# Shaping a nanobody against ketohydroxyglutarate aldolase

The target was ketohydroxyglutarate aldolase from Actinophytocola, or possibly one domain of it. The site lay largely on beta strands, with a short helical stretch and neighboring loops, and mixed hydrophobic side chains with polar and acidic ones.

Target sequence: MAEEQVVISVADDRFGDMAAVVEALRHAGLRVSEVLDSVGVLTGTVDGDALGSLSTVPGVAEVERSRVYQLPD

Starting binder, a 122-residue nanobody (VHH): QWQLVESGGGLVQAGGSLRLSCTASGFNLKDFYLGWYRQTAGNEREWVAFITLSNRRRYADSVKGRFTISRDNAKNTVYLQMNSLKPEDTAVYYCAAMAPVGGRKGRFYAYWGQGTPVTVSS

In silico complex, binder last:
């Protein structure tokens, strides 16, 4: 299955509970790359066939697929 | 090639307002997560505001209710509207264009502007 890069926003009312939301996402198949605690956003990868499961995790406001960028020299 | 240029900073009295702009060249902001950060002398950059690809907005507690981030993809520009300014808002403000990079295992890479200074006098 193709690996998908995602950016996930946590619901505003779950901000004090980020660790629990992150762990629930890991159980749903997310491989976490970075957590921006103060922003309430995290990045990671997931198998394409599990992508839909991330949006059903309690505390997730939005799951966005993000393009992988090649940086300029 | 890639360039971010902030503008709109200056000196303002406490309680006043400023609107910062950040215009990109060489790339399209529509594909990036955008943020504003600020820095005072001798300190680390502090996050201020963040906007997603779908225009979900989030703010640091210290500015919530006073600052508004927005983007205009047609003008390739991100804005920070700063109202009810306080002396503690004095800083150099930076915009950042952020995206996950494949070679960094999905971590955000931030491309930074040069900064625009804001001074809020009491």
């Amino acid at each position: 299955m193709a690996e998908e890069q995602v950016v996930i926003s946590v619901a505003d009312d779950r901000f004090g509970d980020m660790a629990a939301v992150v762990e629930a996402l890991r159980h749903a198949g997310l491989r976490v790359s970075e957590v921006l605690d103060s922003v309430g956003v995290l990045t990671g990868t997931v198998d394409g066939d599990a992508l839909g499961s991330l949006s059903t995790v309690p505390g997730v406001a939005e799951v966005e697929r993000s393009r992988v960028y090649q940086l300029p020299d | 090639q890639w360039q971010l240029v902030e503008s709109g900073g200056g000196l303002v009295q406490a309680g006043g307002s400023l609107r910062l702009s950040c215009t990109a060249s060489g790339f399209n902001l529509k594909d990036f997560y955008l943020g504003w950060y600020r820095q005072t002398a001798g300190n680390e950059r502090e996050w201020v505001a963040f906007i997603t690809l779908s225009n979900r907005r989030r703010y640091a507690d210290s500015v919530k209710g006073r600052f508004t981030i927005s983007r205009d993809n047609a003008k390739n520009t991100v804005y920070l509207q700063m109202n009810s300014l306080k002396p503690e808002d004095t800083a150099v403000y930076y915009c950042a264009a952020m995206a996950p990079v494949g070679g960094r295992k999905g971590r955000f890479y931030a491309y930074w502007g040069q900064g625009t200074p804001v001074t809020v006098s009491s």

Residues are numbered sequentially along each chain, not by an antibody scheme. All structures and effects on binding came from computational prediction, not measurement. Each mutant was built on and compared with the best design so far, called the template.

## 1. F32Y

In the binder's CDR1 loop, Phe32 rested against target Tyr69. The predicted verdict on F32Y was inconsequential, and the template stayed. The new tyrosine only grazed Tyr69, while binder Asp31 gained a backbone hydrogen bond to that residue, so loss and gain may have cancelled.

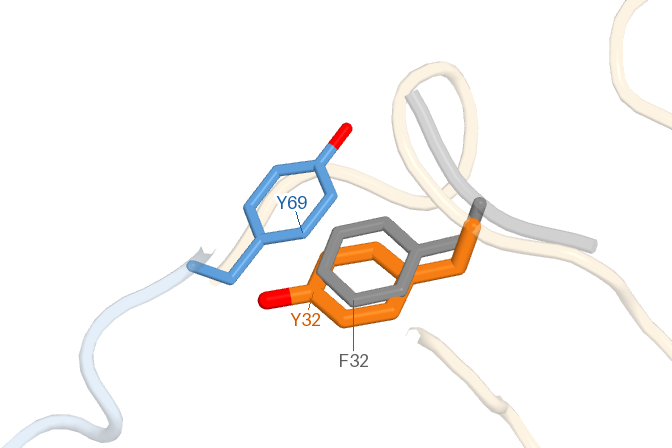
F32Y, with the old side chain in gray, the new one in orange and target Tyr69 in blue. Each close-up shows one of several predicted models, with close polar atoms joined by dashes; the text follows the consensus of the predictions, so the two can differ.

## 2. V101S

Binder Val101, in CDR3, lay against target Leu71. With V101S, predicted affinity improved, and this mutant became the template. The serine made no lasting target contact, but binder Leu53 now met target Glu64. The benefit was probably indirect, perhaps because a smaller residue let the loops settle differently.

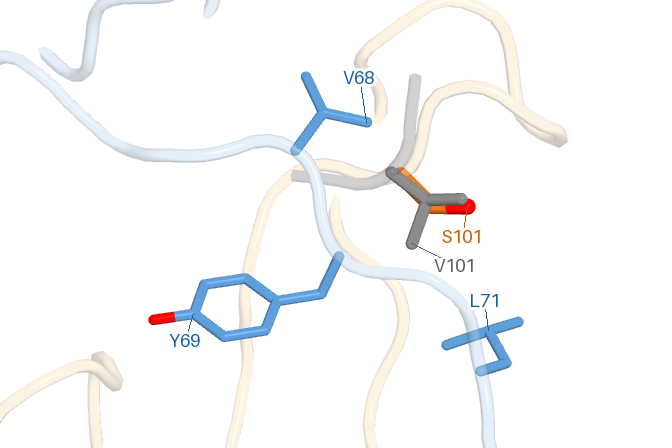
V101S with target Val68, Tyr69 and Leu71.

## 3. P100S

Next door in CDR3, Pro100 fitted against target Gln5, Val7 and Ser66. The thing to know about P100S is that it greatly weakened the modelled interaction, and it was dropped. The binder could no longer be placed reliably. Proline offers a nonpolar ring and a restrained backbone, and the loop plausibly depended on both.

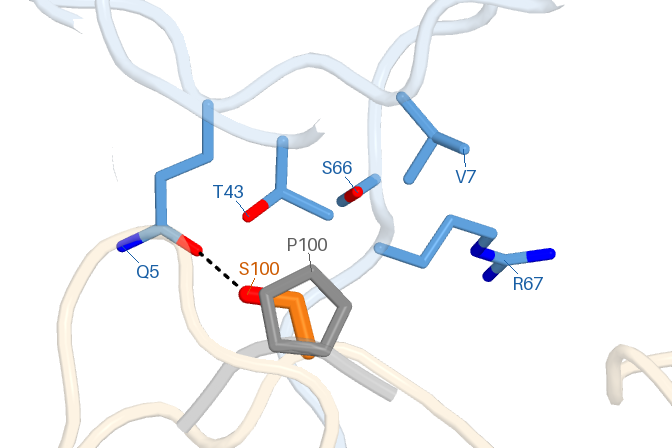
P100S with target Gln5, Val7 and Ser66.

## 4. L53K + R56Q

In CDR2, Leu53 contacted target Glu64, and Arg56 formed a salt bridge with target Glu62. Placed in the template, L53K + R56Q shifted predicted binding unfavorably and was not kept. Lys53 merely brushed target Glu64, Arg65 and Ser66, while Gln56 hydrogen-bonded to target Ser9. That bond apparently did not repay the lost packing and charge pairing.

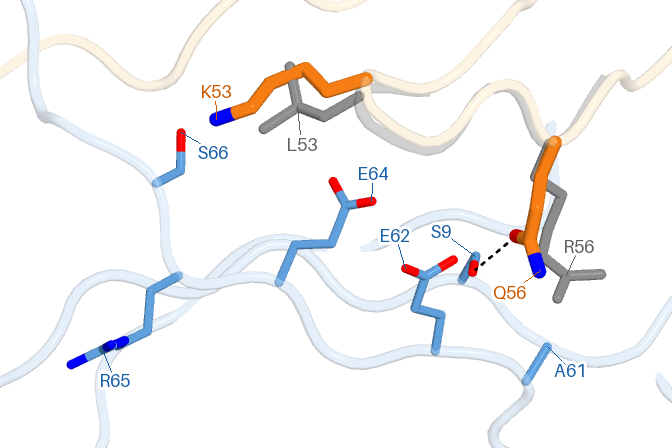
L53K + R56Q with target Ser9, Glu62, Glu64, Arg65 and Ser66.

## 5. T52N + R107Y

Thr52 in CDR2 scarcely reached target Ser9 and Glu64, and Arg107 in CDR3 leaned on target Glu34. The computed verdict on T52N + R107Y was strongly beneficial, making it the new template.

Asn52 hydrogen-bonded to target Glu62 and Glu64 and packed against the latter, while Tyr107 covered target Ser33 and Glu34. Binder Leu53 gained a backbone hydrogen bond to Glu64, although binder Phe108 lost touch with target Val41. An amide is well suited to donating hydrogen bonds to carboxylates, and an aromatic ring offers a broad packing face, so either mutation or both could have been responsible.

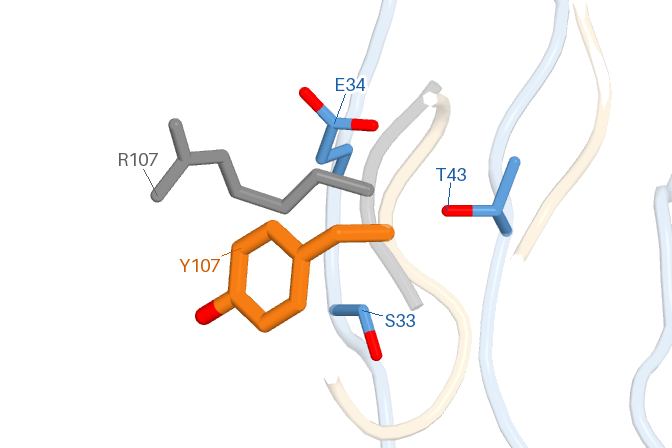
R107Y with target Ser33, Glu34 and Thr43.

## 6. R58D + G102N

Arg58 in CDR2 hydrogen-bonded to the target backbone at Val10, Val39 and Gly40, formed a salt bridge with Asp12, and lay against Phe15 and Val39. Gly102 in CDR3 only skimmed target Gln5 and Tyr69. With R58D + G102N, predicted affinity fell far below the template's, and the pair was discarded. No dependable binding arrangement emerged. Aspartate was the likelier cause, since it lacks arginine's reach and would bring negative charge toward target Asp12.

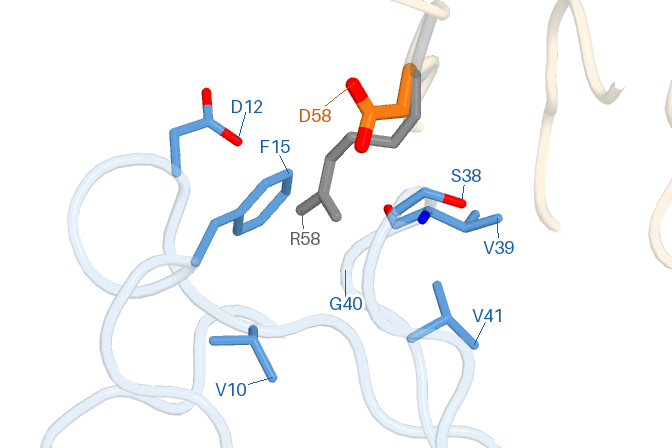
R58D, laid onto the template's pose, with target Val10, Asp12, Phe15, Val39 and Gly40.

## 7. D31L + K105Q

Asp31 in CDR1 lightly touched target Val68, and Lys105 in CDR3 made a backbone hydrogen bond to target Ser33. The point about D31L + K105Q is that it weakened the predicted interaction, so the template stood.

Gln105 kept the backbone bond, and Leu31 packed against target Tyr69. Binder Trp2, Phe27 and Phe32 gained contacts along the target's C-terminal loop, but Phe32 and Ala99 left target Val68, and Pro100 left target Val7. This seems to have been a poor exchange, though the contacts alone did not establish why.

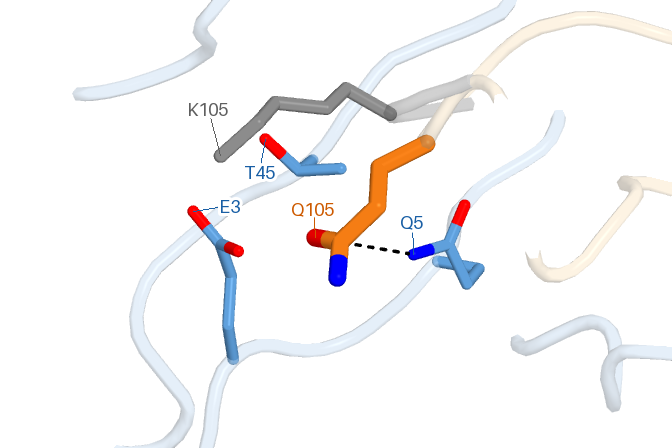
K105Q with target Glu3, Gln5 and Thr45.

## 8. G102E

Binder Gly102 had only marginal contact with target Gln5 and Tyr69. Introduced into the template, G102E left predicted binding about where it was and was not adopted. Glu102 rested on target Val68, perhaps making up for contacts that binder Phe32 and Ala99 lost there. Other contacts moved much as in mutant 7. Tolerance of a large side chain here pointed further toward R58D as the problem in mutant 6.

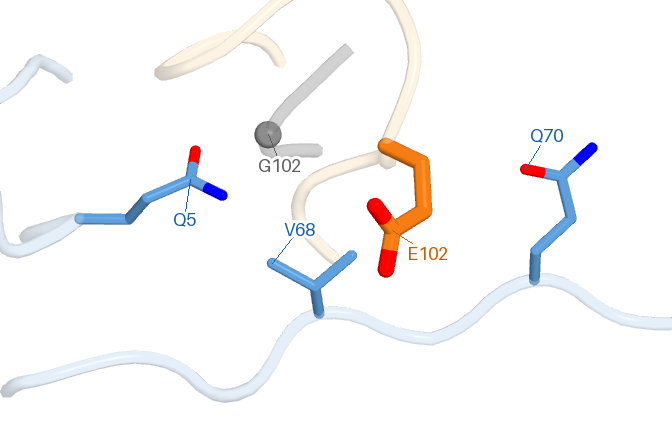
G102E with target Gln5, Val68 and Gln70.

## 9. N52S + Y107V

Binder Asn52 hydrogen-bonded to target Glu62 and Glu64, and binder Tyr107 lay over target Ser33 and Glu34. The modelled verdict on N52S + Y107V was severely detrimental, and neither mutation was retained. The binder's position became uncertain. Serine may have been too short to link both glutamates, or valine too small to replace the ring.

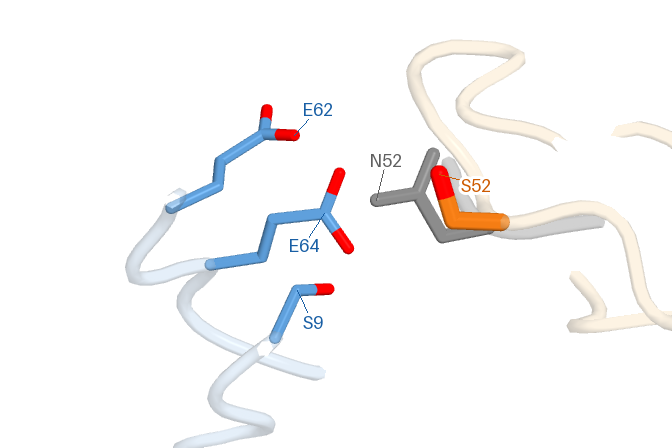
N52S with target Ser9, Glu62 and Glu64.

## 10. G106Y + Y109T

In CDR3, Gly106 made a backbone hydrogen bond to target Thr43, and Tyr109 pressed on target Leu71. Expected affinity diminished sharply with G106Y + Y109T, leaving the template unchanged.

Tyr106 reached target Gln5, Thr45 and Val68, but the bond to Thr43 vanished, as did that from binder Lys105 to target Ser33. Thr109 held no stable contact. New packing elsewhere, on target Tyr69 and Leu71, did not compensate. Bulk at position 106 may have pried the loop's backbone off the target, though losing Tyr109 could also have mattered.

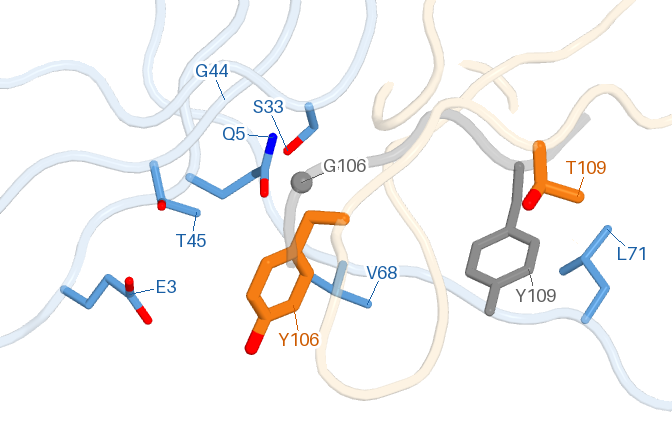
G106Y + Y109T with target Gln5, Ser33, Thr45, Val68 and Leu71.

## 11. R58Y + Y107K

Binder Arg58 engaged target Asp12, Phe15 and nearby backbone, while binder Tyr107 contacted target Ser33 and Glu34. What matters about R58Y + Y107K is that it greatly weakened the computed interaction, and it was rejected. No trustworthy complex was obtained. Tyrosine cannot reproduce arginine's charge or its array of hydrogen-bond donors, a likely cost, but the simultaneous loss of the ring at 107 prevented a clean assignment.

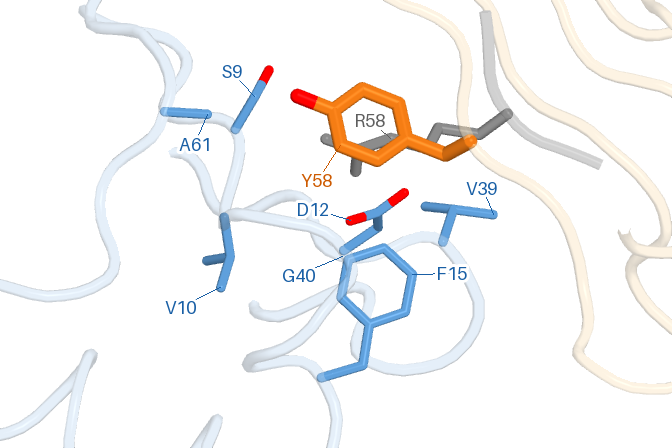
R58Y with target Val10, Asp12, Phe15, Val39 and Gly40.

## 12. F27L + K105P

Phe27 in CDR1 had no consistent target contact, and Lys105 in CDR3 held target Ser33 through a backbone hydrogen bond. Placed in the template, F27L + K105P shifted predicted binding favorably, and both mutations were carried forward.

Leu27 packed against target Pro72, and Pro105 preserved the Ser33 bond. Binder Tyr111 gained packing on target Leu71 and a hydrogen bond to the Pro72 backbone, while binder Trp2 withdrew from both residues. Leucine may have fitted this end of the target better, and proline may have stiffened CDR3, but their shares were not separated.

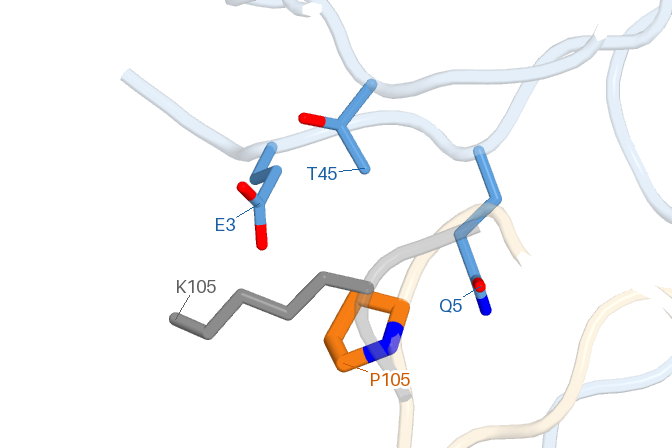
K105P with target Glu3, Gln5 and Thr45.

## 13. L53E

Leu53 in CDR2 nestled against target Glu64 and Arg67, with a backbone hydrogen bond to Glu64. The predicted verdict on L53E was highly detrimental, so leucine stayed. The mutant found no convincing placement. Despite the nearby arginine, an added carboxylate was probably repelled by target Glu64. With mutant 4, this suggested that nonpolar packing suited the position better than either charge.

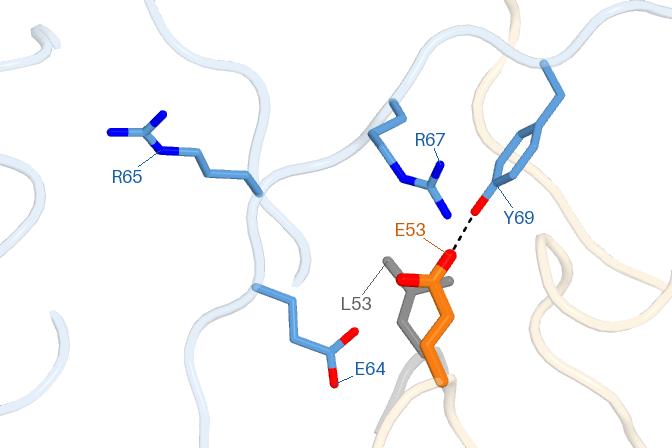
L53E with target Glu64, Arg65 and Arg67.

## 14. L27I + Y111S

Binder Leu27 touched target Pro72, while Tyr111 in CDR3 lay against target Leu71 and Pro72 and hydrogen-bonded to the latter's backbone. Modelled affinity dropped steeply with L27I + Y111S, and the template was kept. The binding geometry was unresolved. Serine probably could supply neither the ring's surface nor its hydroxyl's reach, although isoleucine's different branching might also have hurt.

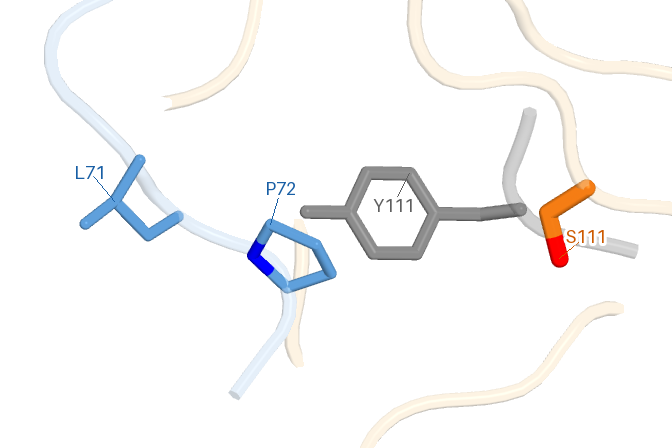
Y111S with target Leu71 and Pro72.

## 15. P105S + Y111R

Within CDR3, Pro105 made the backbone bond to target Ser33, and Tyr111 held target Leu71 and Pro72. The thing to note about P105S + Y111R is that it weakened the predicted interaction drastically, and it was set aside. No reliable contacts could be read. A charged arginine may have suited those nonpolar target residues poorly, and serine may have loosened the loop.

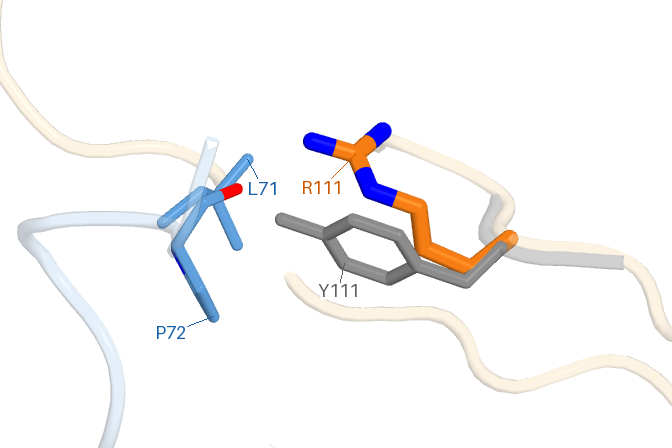
Y111R, laid onto the template's pose, with target Leu71 and Pro72.

## 16. Y33W + G106R

Tyr33 in CDR1 packed against target Val7 and Glu64 and hydrogen-bonded to Glu64. Gly106 in CDR3 made backbone hydrogen bonds to target Gln5 and Thr43. Added to the template, Y33W + G106R shifted computed binding very unfavorably and went no further. The complex was poorly defined. Tryptophan lacks tyrosine's hydroxyl, and arginine, like the earlier tyrosine at 106, may have obstructed a close backbone approach.

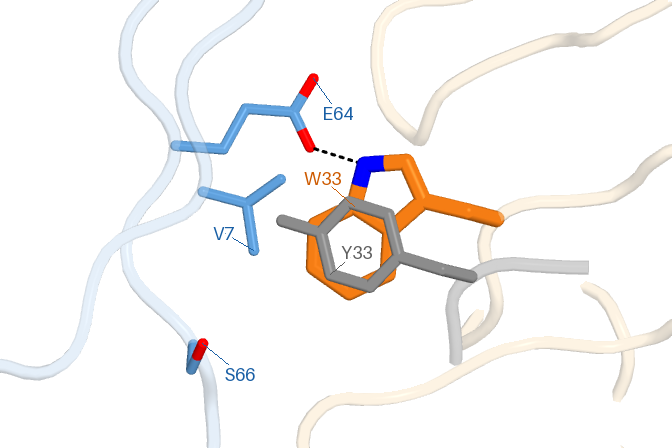
Y33W with target Val7, Glu64 and Ser66.

## 17. F50R + S101N

Phe50 in CDR2 sat on target Val39 and Val41, whereas Ser101 in CDR3 hardly met target Gln5 and Leu71. The computed verdict on F50R + S101N was strongly detrimental, and the template remained. No clear docking position was found. Putting a charge against two valines was the more obvious liability, but asparagine could have contributed, since position 101 had already proved sensitive.

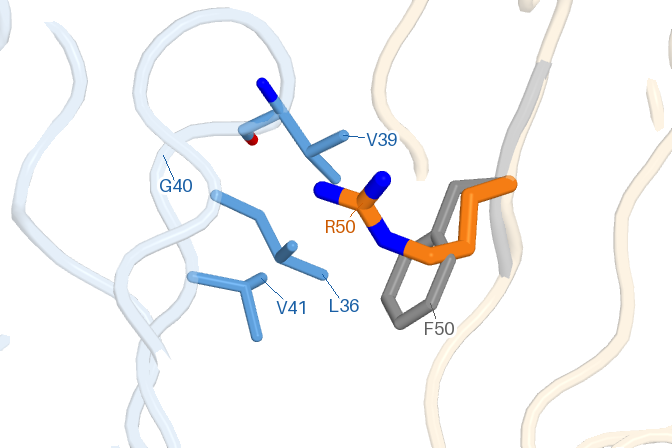
F50R, laid onto the template's pose, with target Leu36, Val39 and Val41.

## 18. K30Q + F108Y

Lys30 in CDR1 made a backbone hydrogen bond to target Arg67. Phe108 in CDR3 lay among target Val7, Leu36 and Thr43, with a backbone bond to Glu34. Predicted affinity was greatly diminished by K30Q + F108Y, which was not taken up. The binder's orientation could not be settled. An extra hydroxyl may have been hard to accommodate in that largely nonpolar patch, though K30Q could not be excluded as a cause.

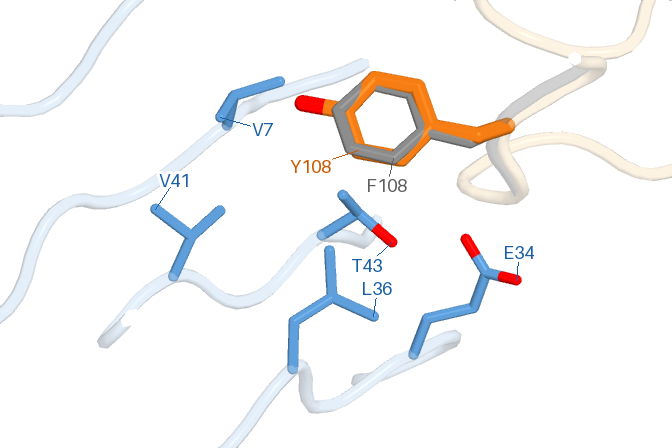
F108Y with target Val7, Glu34, Leu36 and Thr43.

## The best design and what the target wanted

The best design was mutant 12, carrying F27L + T52N + V101S + K105P + R107Y. It was predicted to bind far better than the starting nanobody, with a confidently modelled interface.

Final sequence: QWQLVESGGGLVQAGGSLRLSCTASGLNLKDFYLGWYRQTAGNEREWVAFINLSNRRRYADSVKGRFTISRDNAKNTVYLQMNSLKPEDTAVYYCAAMAPSGGRPGYFYAYWGQGTPVTVSS

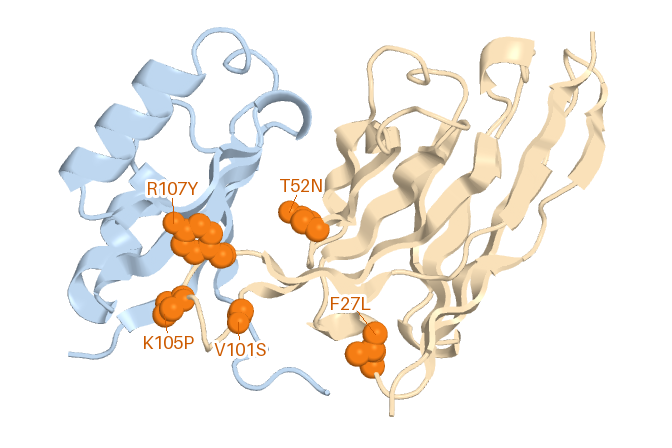
The whole final complex, with the target in pale blue, the binder in pale orange and side chains that differ from the start as orange spheres.

The predictions favored hydrogen-bond donors and positive charge facing the target's acids: binder Tyr33, Asn52, Ser54 and Arg56 around target Glu62 and Glu64, and binder Arg58 at target Asp12 and the nearby backbone. Leucine was preferred at binder position 53.

They also favored rings and nonpolar side chains for packing. Binder Trp47 and Phe50 covered target Val39, Pro100 and Phe108 met target Val7, and Tyr107 lay on target Ser33 and Glu34. Binder Leu27, Tyr109 and Tyr111 gathered around target Leu71 and Pro72. CDR3 fared best with serine at 101, proline at 105 and glycine at 106, the last two bonding through the backbone.

The clearest things to avoid were glutamate at 53 and serine at 100, each tested alone. Paired mutations argued, less directly, against replacing Arg58 or Tyr111, shrinking Asn52 or Tyr107, enlarging Tyr33 or Gly106, and adding polarity at 50 or 108.